# Mutating a nanobody against an archease

The target is archease from a Micrarchaeota archaeon.

Target sequence: MSYKFLEHTSDIVIQAEGGSFEDALQEVAKGMITQMGSKKARKKEKMAFEIRQKETREDDVVAVLTEIVATCESEPFTPAAIKIKKTSSGFFVEMSGERKQPENIIKAVTYHGLKIEQNTEEREDKEGKERWRITVLFDI

Starting nanobody, numbered sequentially along the chain: QVQLQESGGGLVQAGGSLRLSCAASGSISDDYLLTWYRQAPGKQREWVATMFSDGELFYASSVEGRFTLSRDNAKNTVYLQMNSLKPEDTAVYYCNLLDGGVDYWGQGTQVTVSS

Predicted starting complex, target first:
């Protein structure tokens, strides 16, 4: 599992990988909260919420990340850490952090340039290990 | 098809304890999520604690160390043990069960902590 920032002109692009869709989404979220100031926040408080699964994987990415951004701006809350778990109807998000305004604003999670790639690694006995890659452009 | 019944609320003095129960009737899968919320008058509903069917537990910071989730699978019941209660814990407590893409809600049980 990993994430990295890609070069951009006026926005940020985060590309992340994981062993499942929700693992890759969690890695995108970790990159997103880094942009919001997570490295300067301590784990003083926790909050959690659920997001229902949407009709497409792309909609899932945008809905989950948008809800995280909206919650952080409205509380306020600057997350230091984030966990995303799959549920029977969507996603459970837990954030640990501080009640203070994020350092940097994320204006939008966009569909533009959104890519979701799934590959199965070849393994013995044809049991594959999934590898997911998610690329998201954020308007800042 | 699933119905939830909360019980165990009441009036207790600060420092006391209560155990809330959320009993489910009907068929529940092996992949569920049970969450306790609370809502005090004039305030927004607040997340308290969540149990995944695999046993993983999550608690809000305001209750961590004082509240404990547990379950009795034979009775289809999840418990919230509330210790060291404070006046700010006063609220109506609701359980929510997320199973098969459907949210089920109980009607709530009142907890009142007097000083």
């Amino acid at each position: 599992m990993s994430y990295k920032f890609l070069e951009h002109t006026s926005d940020i692009v985060i590309q992340a990988e994981g062993g499942s869709f929700e693992d890759a989404l969690q890695e995108v979220a970790k990159g997103m909260i880094t942009q919001m100031g997570s490295k300067k926040a301590r784990k003083k408080e926790k909050m959690a919420f659920e997001i229902r699964q949407k009709e497409t994987r792309e909609d899932d990415v945008v809905a989950v990340l948008t809800e995280i951004v909206a919650t952080c701006e409205s509380e306020p809350f600057t997350p230091a850490a984030i966990k995303i778990k799959k549920t029977s109807s969507g996603f459970f998000v837990e954030m640990s952090g501080e009640r203070k305004q994020p350092e940097n604003i994320i204006k939008a999670v966009t569909y533009h340039g959104l890519k979701i790639e799934q590959n199965t690694e070849e393994r013995e006995d044809k049991e594959g290990k999934e590898r997911w890659r998610i690329t998201v452009l954020f308007d800042i | 098809q699933v119905q939830l019944q909360e019980s165990g609320g009441g009036l207790v003095q600060a420092g006391g304890s209560l155990r809330l129960s959320c009993a489910a009737s009907g068929s529940i899968s092996d992949d569920y999520l049970l969450t306790w919320y609370r809502q005090a008058p004039g305030k927004q509903r607040e997340w308290v604690a969540t149990m995944f069917s695999d046993g993983e537990l999550f608690y809000a910071s305001s209750v961590e160390g004082r509240f404990t989730l547990s379950r009795d699978n034979a009775k289809n019941t999840v418990y919230l043990q509330m210790n060291s209660l404070k006046p700010e814990d006063t609220a109506v407590y609701y359980c929510n069960l997320l199973d098969g893409g459907v949210d089920y809600w109980g009607q709530g049980t009142q907890v009142t902590v007097s000083s």

All structures and binding outcomes here are computed predictions, with no measurements behind them.

## Round 1: Phe58Ile

The nanobody's Phe58, in CDR2, rests against Lys83, Lys85, Phe92 and Glu94 on the target's strands. Phe58Ile appears severely detrimental to predicted binding, so the starting design remains the baseline.

The variant cannot be placed reliably on the target. A smaller, branched isoleucine probably cannot cover Phe92 and the neighboring lysine stems as a flat ring does.

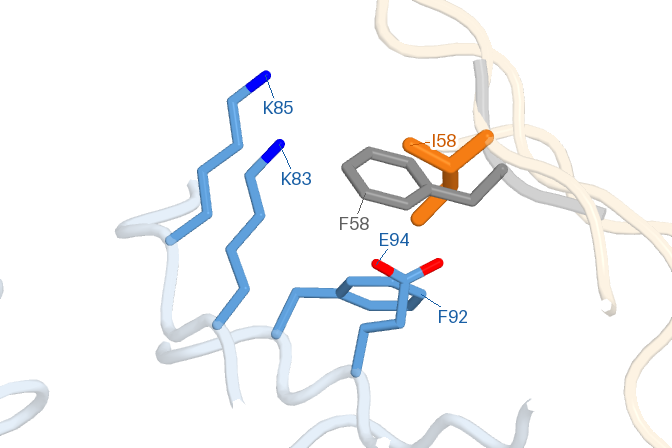
Phe58Ile by target Lys83, Lys85, Phe92 and Glu94, with the old side chain gray, the new one orange and target residues blue. Throughout, dashed lines are the polar contacts of just the one model drawn; the text follows the consensus of the predictions, so the two can differ.

## Round 2: Leu98Lys

Leu98, in the binder's CDR3, contacts the target's loop residue Ser89. In simulations of the complex, the Leu98Lys variant is predicted to bind about as favorably as the baseline, and it is not kept.

The lysine lies along target Glu50 and forms a salt bridge with it, while binder Asp103 no longer sits near that like charge. Exposed ion pairs often barely repay the cost of shedding water, which may be why nothing is gained.

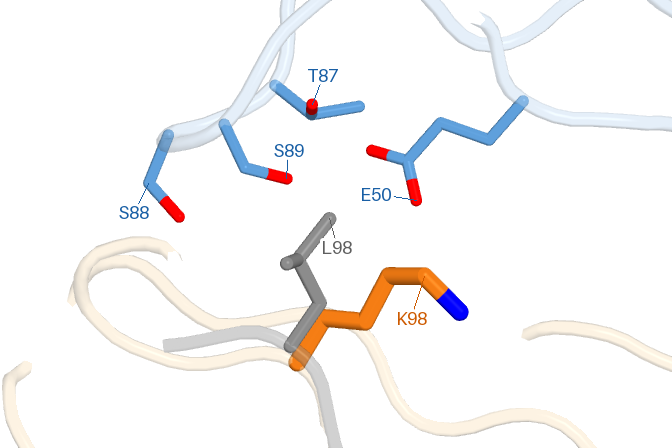
Leu98Lys with target Glu50, Thr87, Ser88 and Ser89.

## Round 3: Asp31Ser and Asp103Asn

Asp31 in CDR1 only grazes target Ser88. Asp103 in CDR3 forms a salt bridge with target Arg52 but also lies near the negative Glu50. Per the model, binding after both mutations moves neither up nor down, and the baseline stands.

Ser31 is just as peripheral, and Asn103 makes no lasting contact. Losing an attraction and a repulsion together may roughly cancel out.

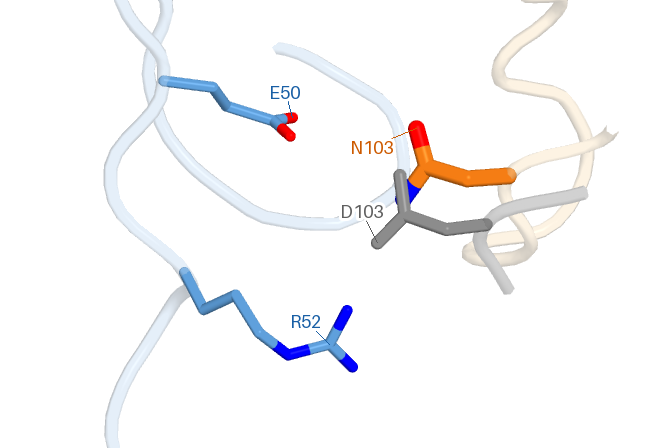
Asp103Asn with target Glu50 and Arg52.

## Round 4: Asp31Lys and Phe58Ile

This round reverses the charge of Asp31, at the fringe near target Ser88, and again removes the Phe58 ring from the patch around target Phe92. The pair greatly weakens the predicted association relative to the baseline and is dropped.

No dependable binding geometry emerges. Phe58Ile does this by itself, so we learn only that Lys31 does not rescue it.

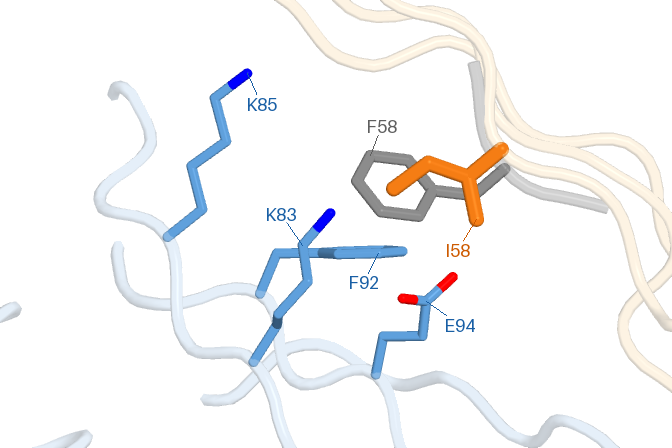
Phe58Ile with target Lys83, Lys85, Phe92 and Glu94.

## Round 5: Leu33Val

Leu33, in CDR1, leans on target Glu50. Set against the baseline, the Leu33Val variant has far superior predicted binding, and it becomes the new baseline.

Val33 contacts target Thr87 instead, and binder Leu98 now reaches Thr87 too. The shorter side chain plausibly lets the surfaces settle together, and threonine's methyl group is a better hydrophobic partner than a charged glutamate.

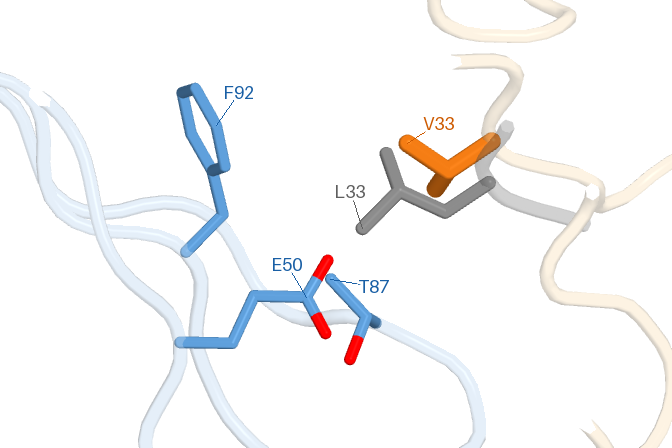
Leu33Val with target Glu50, Thr87 and Phe92.

## Round 6: Thr50Ala

The binder's Thr50, in CDR2, sits against target Phe92. Thr50Ala appears highly detrimental to modelled binding and is discarded.

The model no longer settles on a trustworthy complex. Trimming threonine to alanine likely leaves a gap beside Phe92, though it could also remove support for neighboring binder side chains.

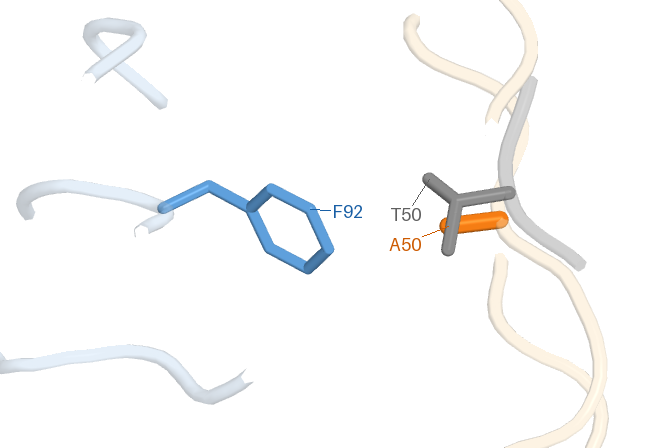
Thr50Ala with target Phe92.

## Round 7: Phe52Leu and Tyr59Gln

Both positions are in CDR2. Phe52 covers target Lys85, Thr87 and Phe92, while Tyr59 only brushes Lys46 and Glu94. In simulations, the double variant is predicted to bind more favorably than the baseline and replaces it, with Val33 retained.

Leu52 keeps Lys85 and Phe92 but releases Thr87, and Gln59 stays marginal. Elsewhere, binder Asp31 gains a backbone hydrogen bond to Ser88, and Leu98 trades Thr87 for Glu50 and Arg52. Binder Asp54 loses its salt bridge to Lys85, and Glu56 no longer lies snugly against that lysine.

These shifts suggest a small reseating that favors CDR1 and CDR3. Neither mutation is tested alone, so the credit belongs to the pair.

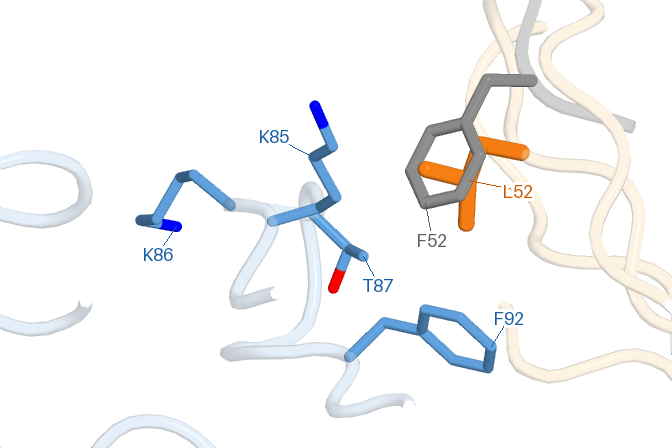
Phe52Leu with target Lys85, Lys86, Thr87 and Phe92.

## Round 8: Gly101Ser

Gly101, in CDR3, uses its backbone to hydrogen-bond with target Arg52 and Ser89. Per the model, binding after Gly101Ser moves sharply downward from the baseline, so glycine stays.

Ser101 holds the bond to Arg52 but loses Ser89, and binder Leu98 comes away from Arg52. Glycine can adopt backbone angles that other residues find costly, and this loop may depend on them.

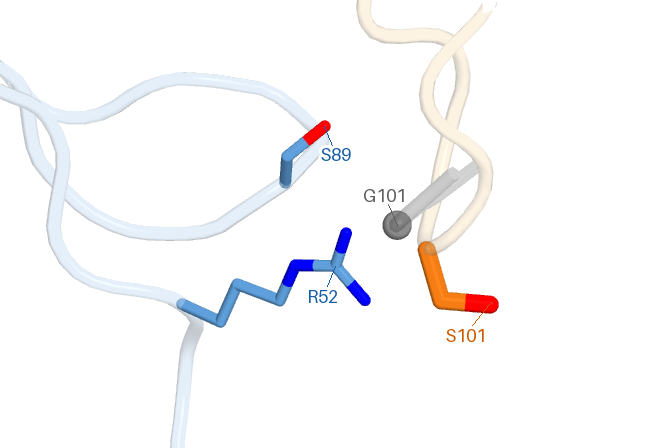
Gly101Ser with target Arg52 and Ser89.

## Round 9: Gly101Lys

The same glycine, bridging target Arg52 and Ser89, now receives a long, positive side chain. Gly101Lys weakens the predicted association relative to the baseline and is not carried forward.

Again only the Arg52 bond survives at this position. Binder Leu98 leaves both Glu50 and Arg52, although the Gly100 backbone picks up Ser89 and Asp103 is no longer close to Glu50. Those compensations may soften the loss compared with serine, but the loop still seems displaced.

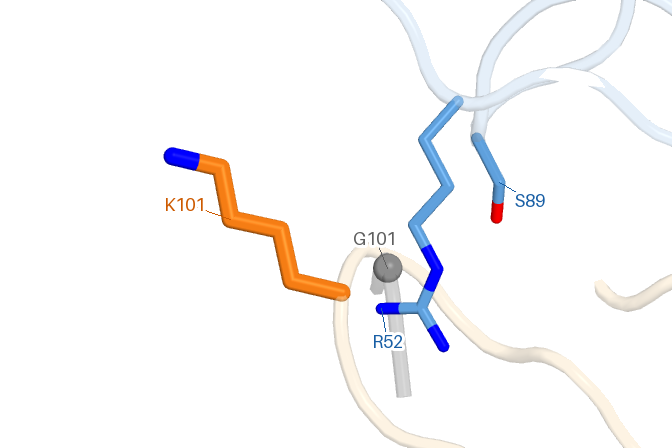
Gly101Lys with target Arg52 and Ser89.

## Round 10: Leu98Lys

This mutation returns in a different setting, since Leu98 now touches target Glu50 and Arg52 as well as Ser89. Against the current baseline, the Leu98Lys variant's computed binding is inferior, and leucine is retained.

Lys98 again pairs with Glu50, but it gives up Arg52 and Ser89. Binder Asp103 loses its Arg52 salt bridge along with its unfavorable proximity to Glu50. A swap that was neutral in round 2 probably costs more now because it disrupts a better-connected loop.

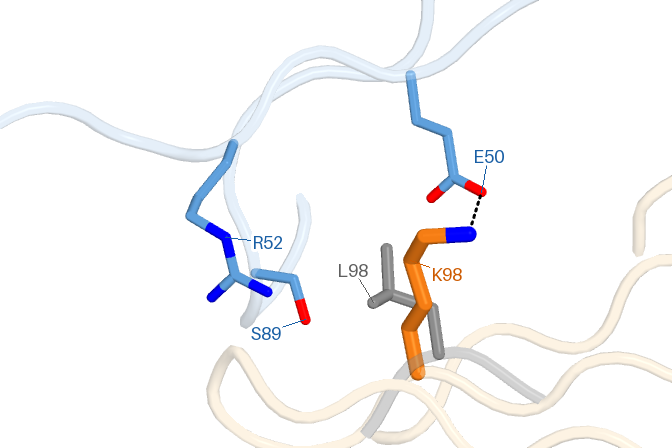
Leu98Lys with target Glu50, Arg52 and Ser89.

## Round 11: Asp99Leu and Asp103Ser

Within CDR3, Asp99 hardly contacts target Ser89, whereas Asp103 pairs with Arg52 close to Glu50. Together, the mutations appear detrimental to predicted binding, leaving the baseline unchanged.

Leu99 finds nothing substantial to bury itself against, and Ser103 only skims Arg52. The missing salt bridge is a plausible cause, but this pair cannot separate the two effects.

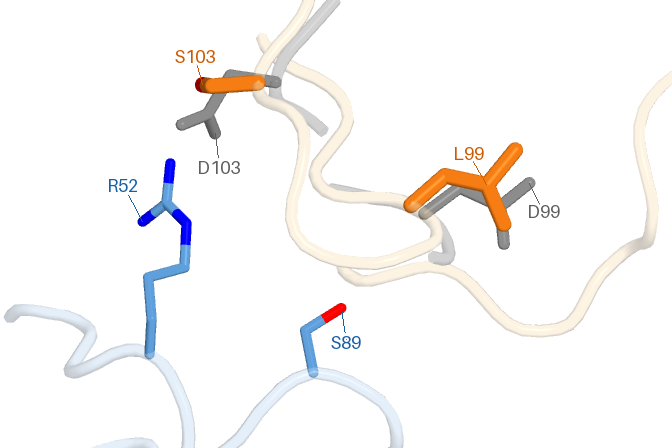
Asp103Ser and Asp99Leu with target Arg52 and Ser89.

## Round 12: Phe58Tyr and Gly100Lys

Phe58 currently lies against target Lys85, Phe92 and Glu94, and Gly100 in CDR3 has only slight contact with Ser89. In simulations, this variant is predicted to bind much less favorably than the baseline and is set aside.

The nanobody docks differently. Tyr58 keeps Phe92 and Glu94 but exchanges Lys85 for Ala48, while Lys100 finds no stable partner. Either the added hydroxyl or the loss of a flexible glycine could drive the shift.

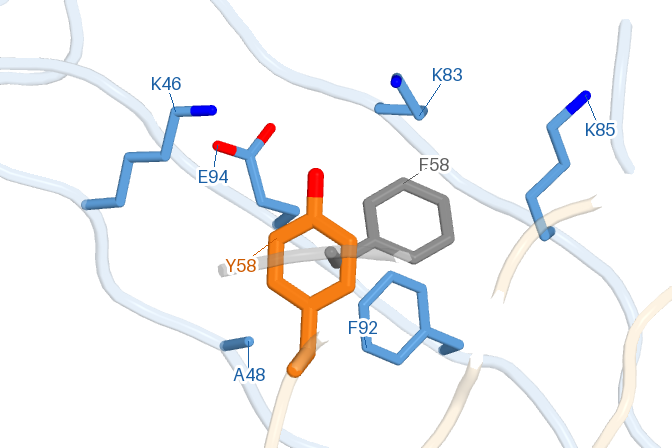
Phe58Tyr with target Lys46, Ala48, Lys83, Lys85, Phe92 and Glu94.

## Round 13: Asp103Gly

Here Asp103 alone changes, losing the carboxylate that sits between target Arg52 and Glu50. Per the model, binding after Asp103Gly falls far below the baseline, so aspartate stays.

Gly103 scarcely reaches Arg52, and binder Leu98 also loses that arginine, though Gly100 gains a backbone bond to Ser89. Glycine may loosen the loop as well as removing the charge. The tolerance of asparagine in round 3 could reflect its aspartate-like shape, the earlier baseline or the accompanying mutation.

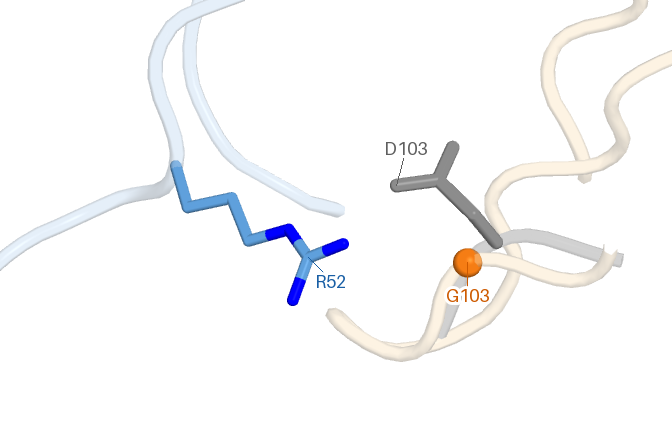
Asp103Gly with target Arg52.

## Round 14: Gly101Ala and Asp103Ser

Both original residues engage target Arg52, Gly101 through its backbone and Asp103 through its charge, and Gly101 also bonds to Ser89. Relative to the baseline, the combination greatly weakens the modelled association and is dropped.

Ala101 keeps only the Arg52 bond, Ser103 makes little contact, and Leu98 slips off Arg52. Gly100 takes up a backbone bond to Ser89, apparently without making up the difference. Both mutations may contribute.

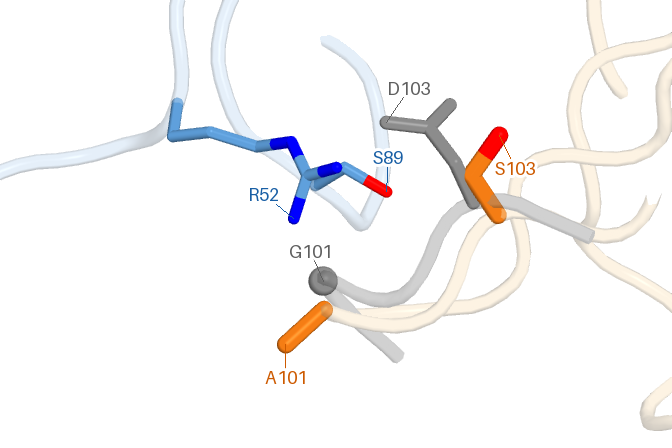
Gly101Ala and Asp103Ser with target Arg52 and Ser89.

## Round 15: Gly101Trp

The largest side chain now replaces the glycine linking target Arg52 and Ser89. Compared with the baseline, the Gly101Trp variant's predicted binding is far inferior, and it is not adopted.

Trp101 retains the Arg52 backbone bond, and Asp103 is relieved of its closeness to Glu50. However, every replacement tried here loses both this position's Ser89 bond and the Leu98 contact with Arg52. Since small and large residues share that pattern, backbone shape is a likelier explanation than bulk alone.

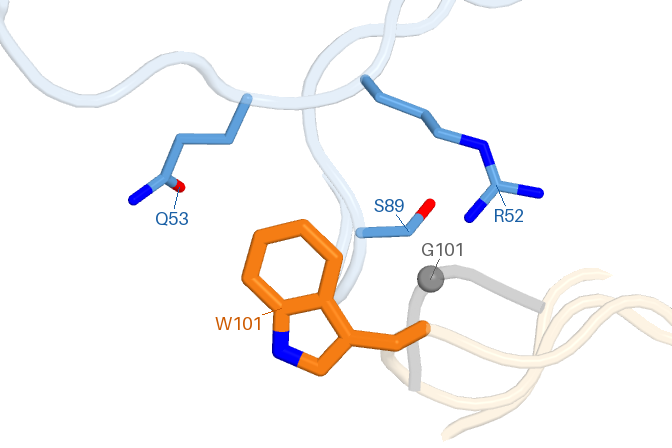
Gly101Trp with target Arg52, Gln53 and Ser89.

## Round 16: Leu98Val

This mutation shortens Leu98, which spans target Glu50, Arg52 and Ser89, while keeping it hydrophobic. Leu98Val appears detrimental to computed binding, so the baseline holds.

Val98 contacts Thr87 instead, and the nanobody sits in a different orientation. Valine probably lacks the reach to preserve leucine's contacts.

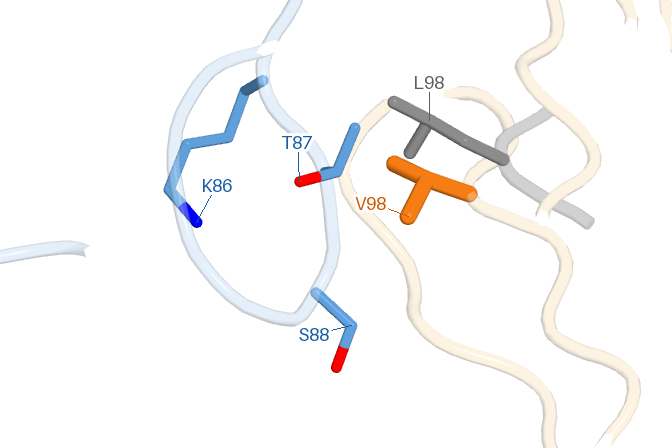
Leu98Val with target Lys86, Thr87 and Ser88, with the old binder superimposed on the new pose.

## The best design and what this target wants

The best design is the round 7 baseline, carrying Leu33Val, Phe52Leu and Tyr59Gln. It is predicted to bind far better than the starting nanobody, with a confidently modelled interface.

Final sequence: QVQLQESGGGLVQAGGSLRLSCAASGSISDDYVLTWYRQAPGKQREWVATMLSDGELFQASSVEGRFTLSRDNAKNTVYLQMNSLKPEDTAVYYCNLLDGGVDYWGQGTQVTVSS

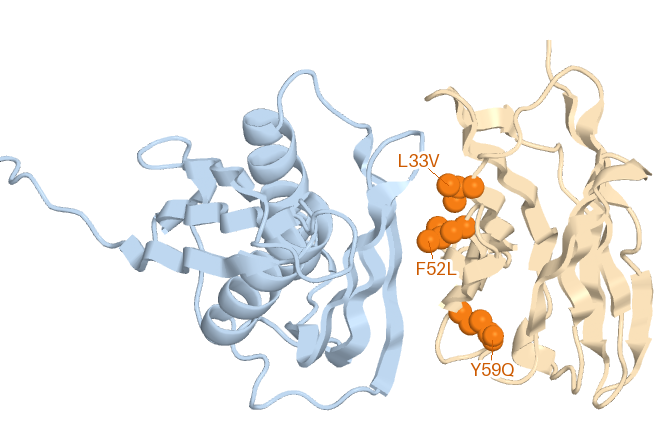
The final complex, with the target pale blue, the binder pale orange and the side chains that differ from the start as orange spheres.

The predictions favor close hydrophobic coverage of target Phe92, supplied by the binder's Phe58 ring, Thr50 and Leu52, the last supported only in combination with Gln59. Beside them, a compact valine at position 33 suits target Thr87.

Around target Arg52 and Ser89, they favor a CDR3 with leucine's reach at 98, glycine's backbone freedom at 101 and aspartate at 103, despite nearby Glu50. The model also places binder Asp31 on Ser88, Trp47 on Lys46, Met47 and Ala48, and Glu56 and Glu64 in salt bridges with Lys85 and Lys46 respectively, although none of these is tested alone.

The predictions argue against shrinking Thr50, swapping the Phe58 ring for isoleucine, adding a side chain at 101 or stripping the one at 103. They also give no reason to chase a salt bridge to Glu50 from position 98, where lysine at best breaks even.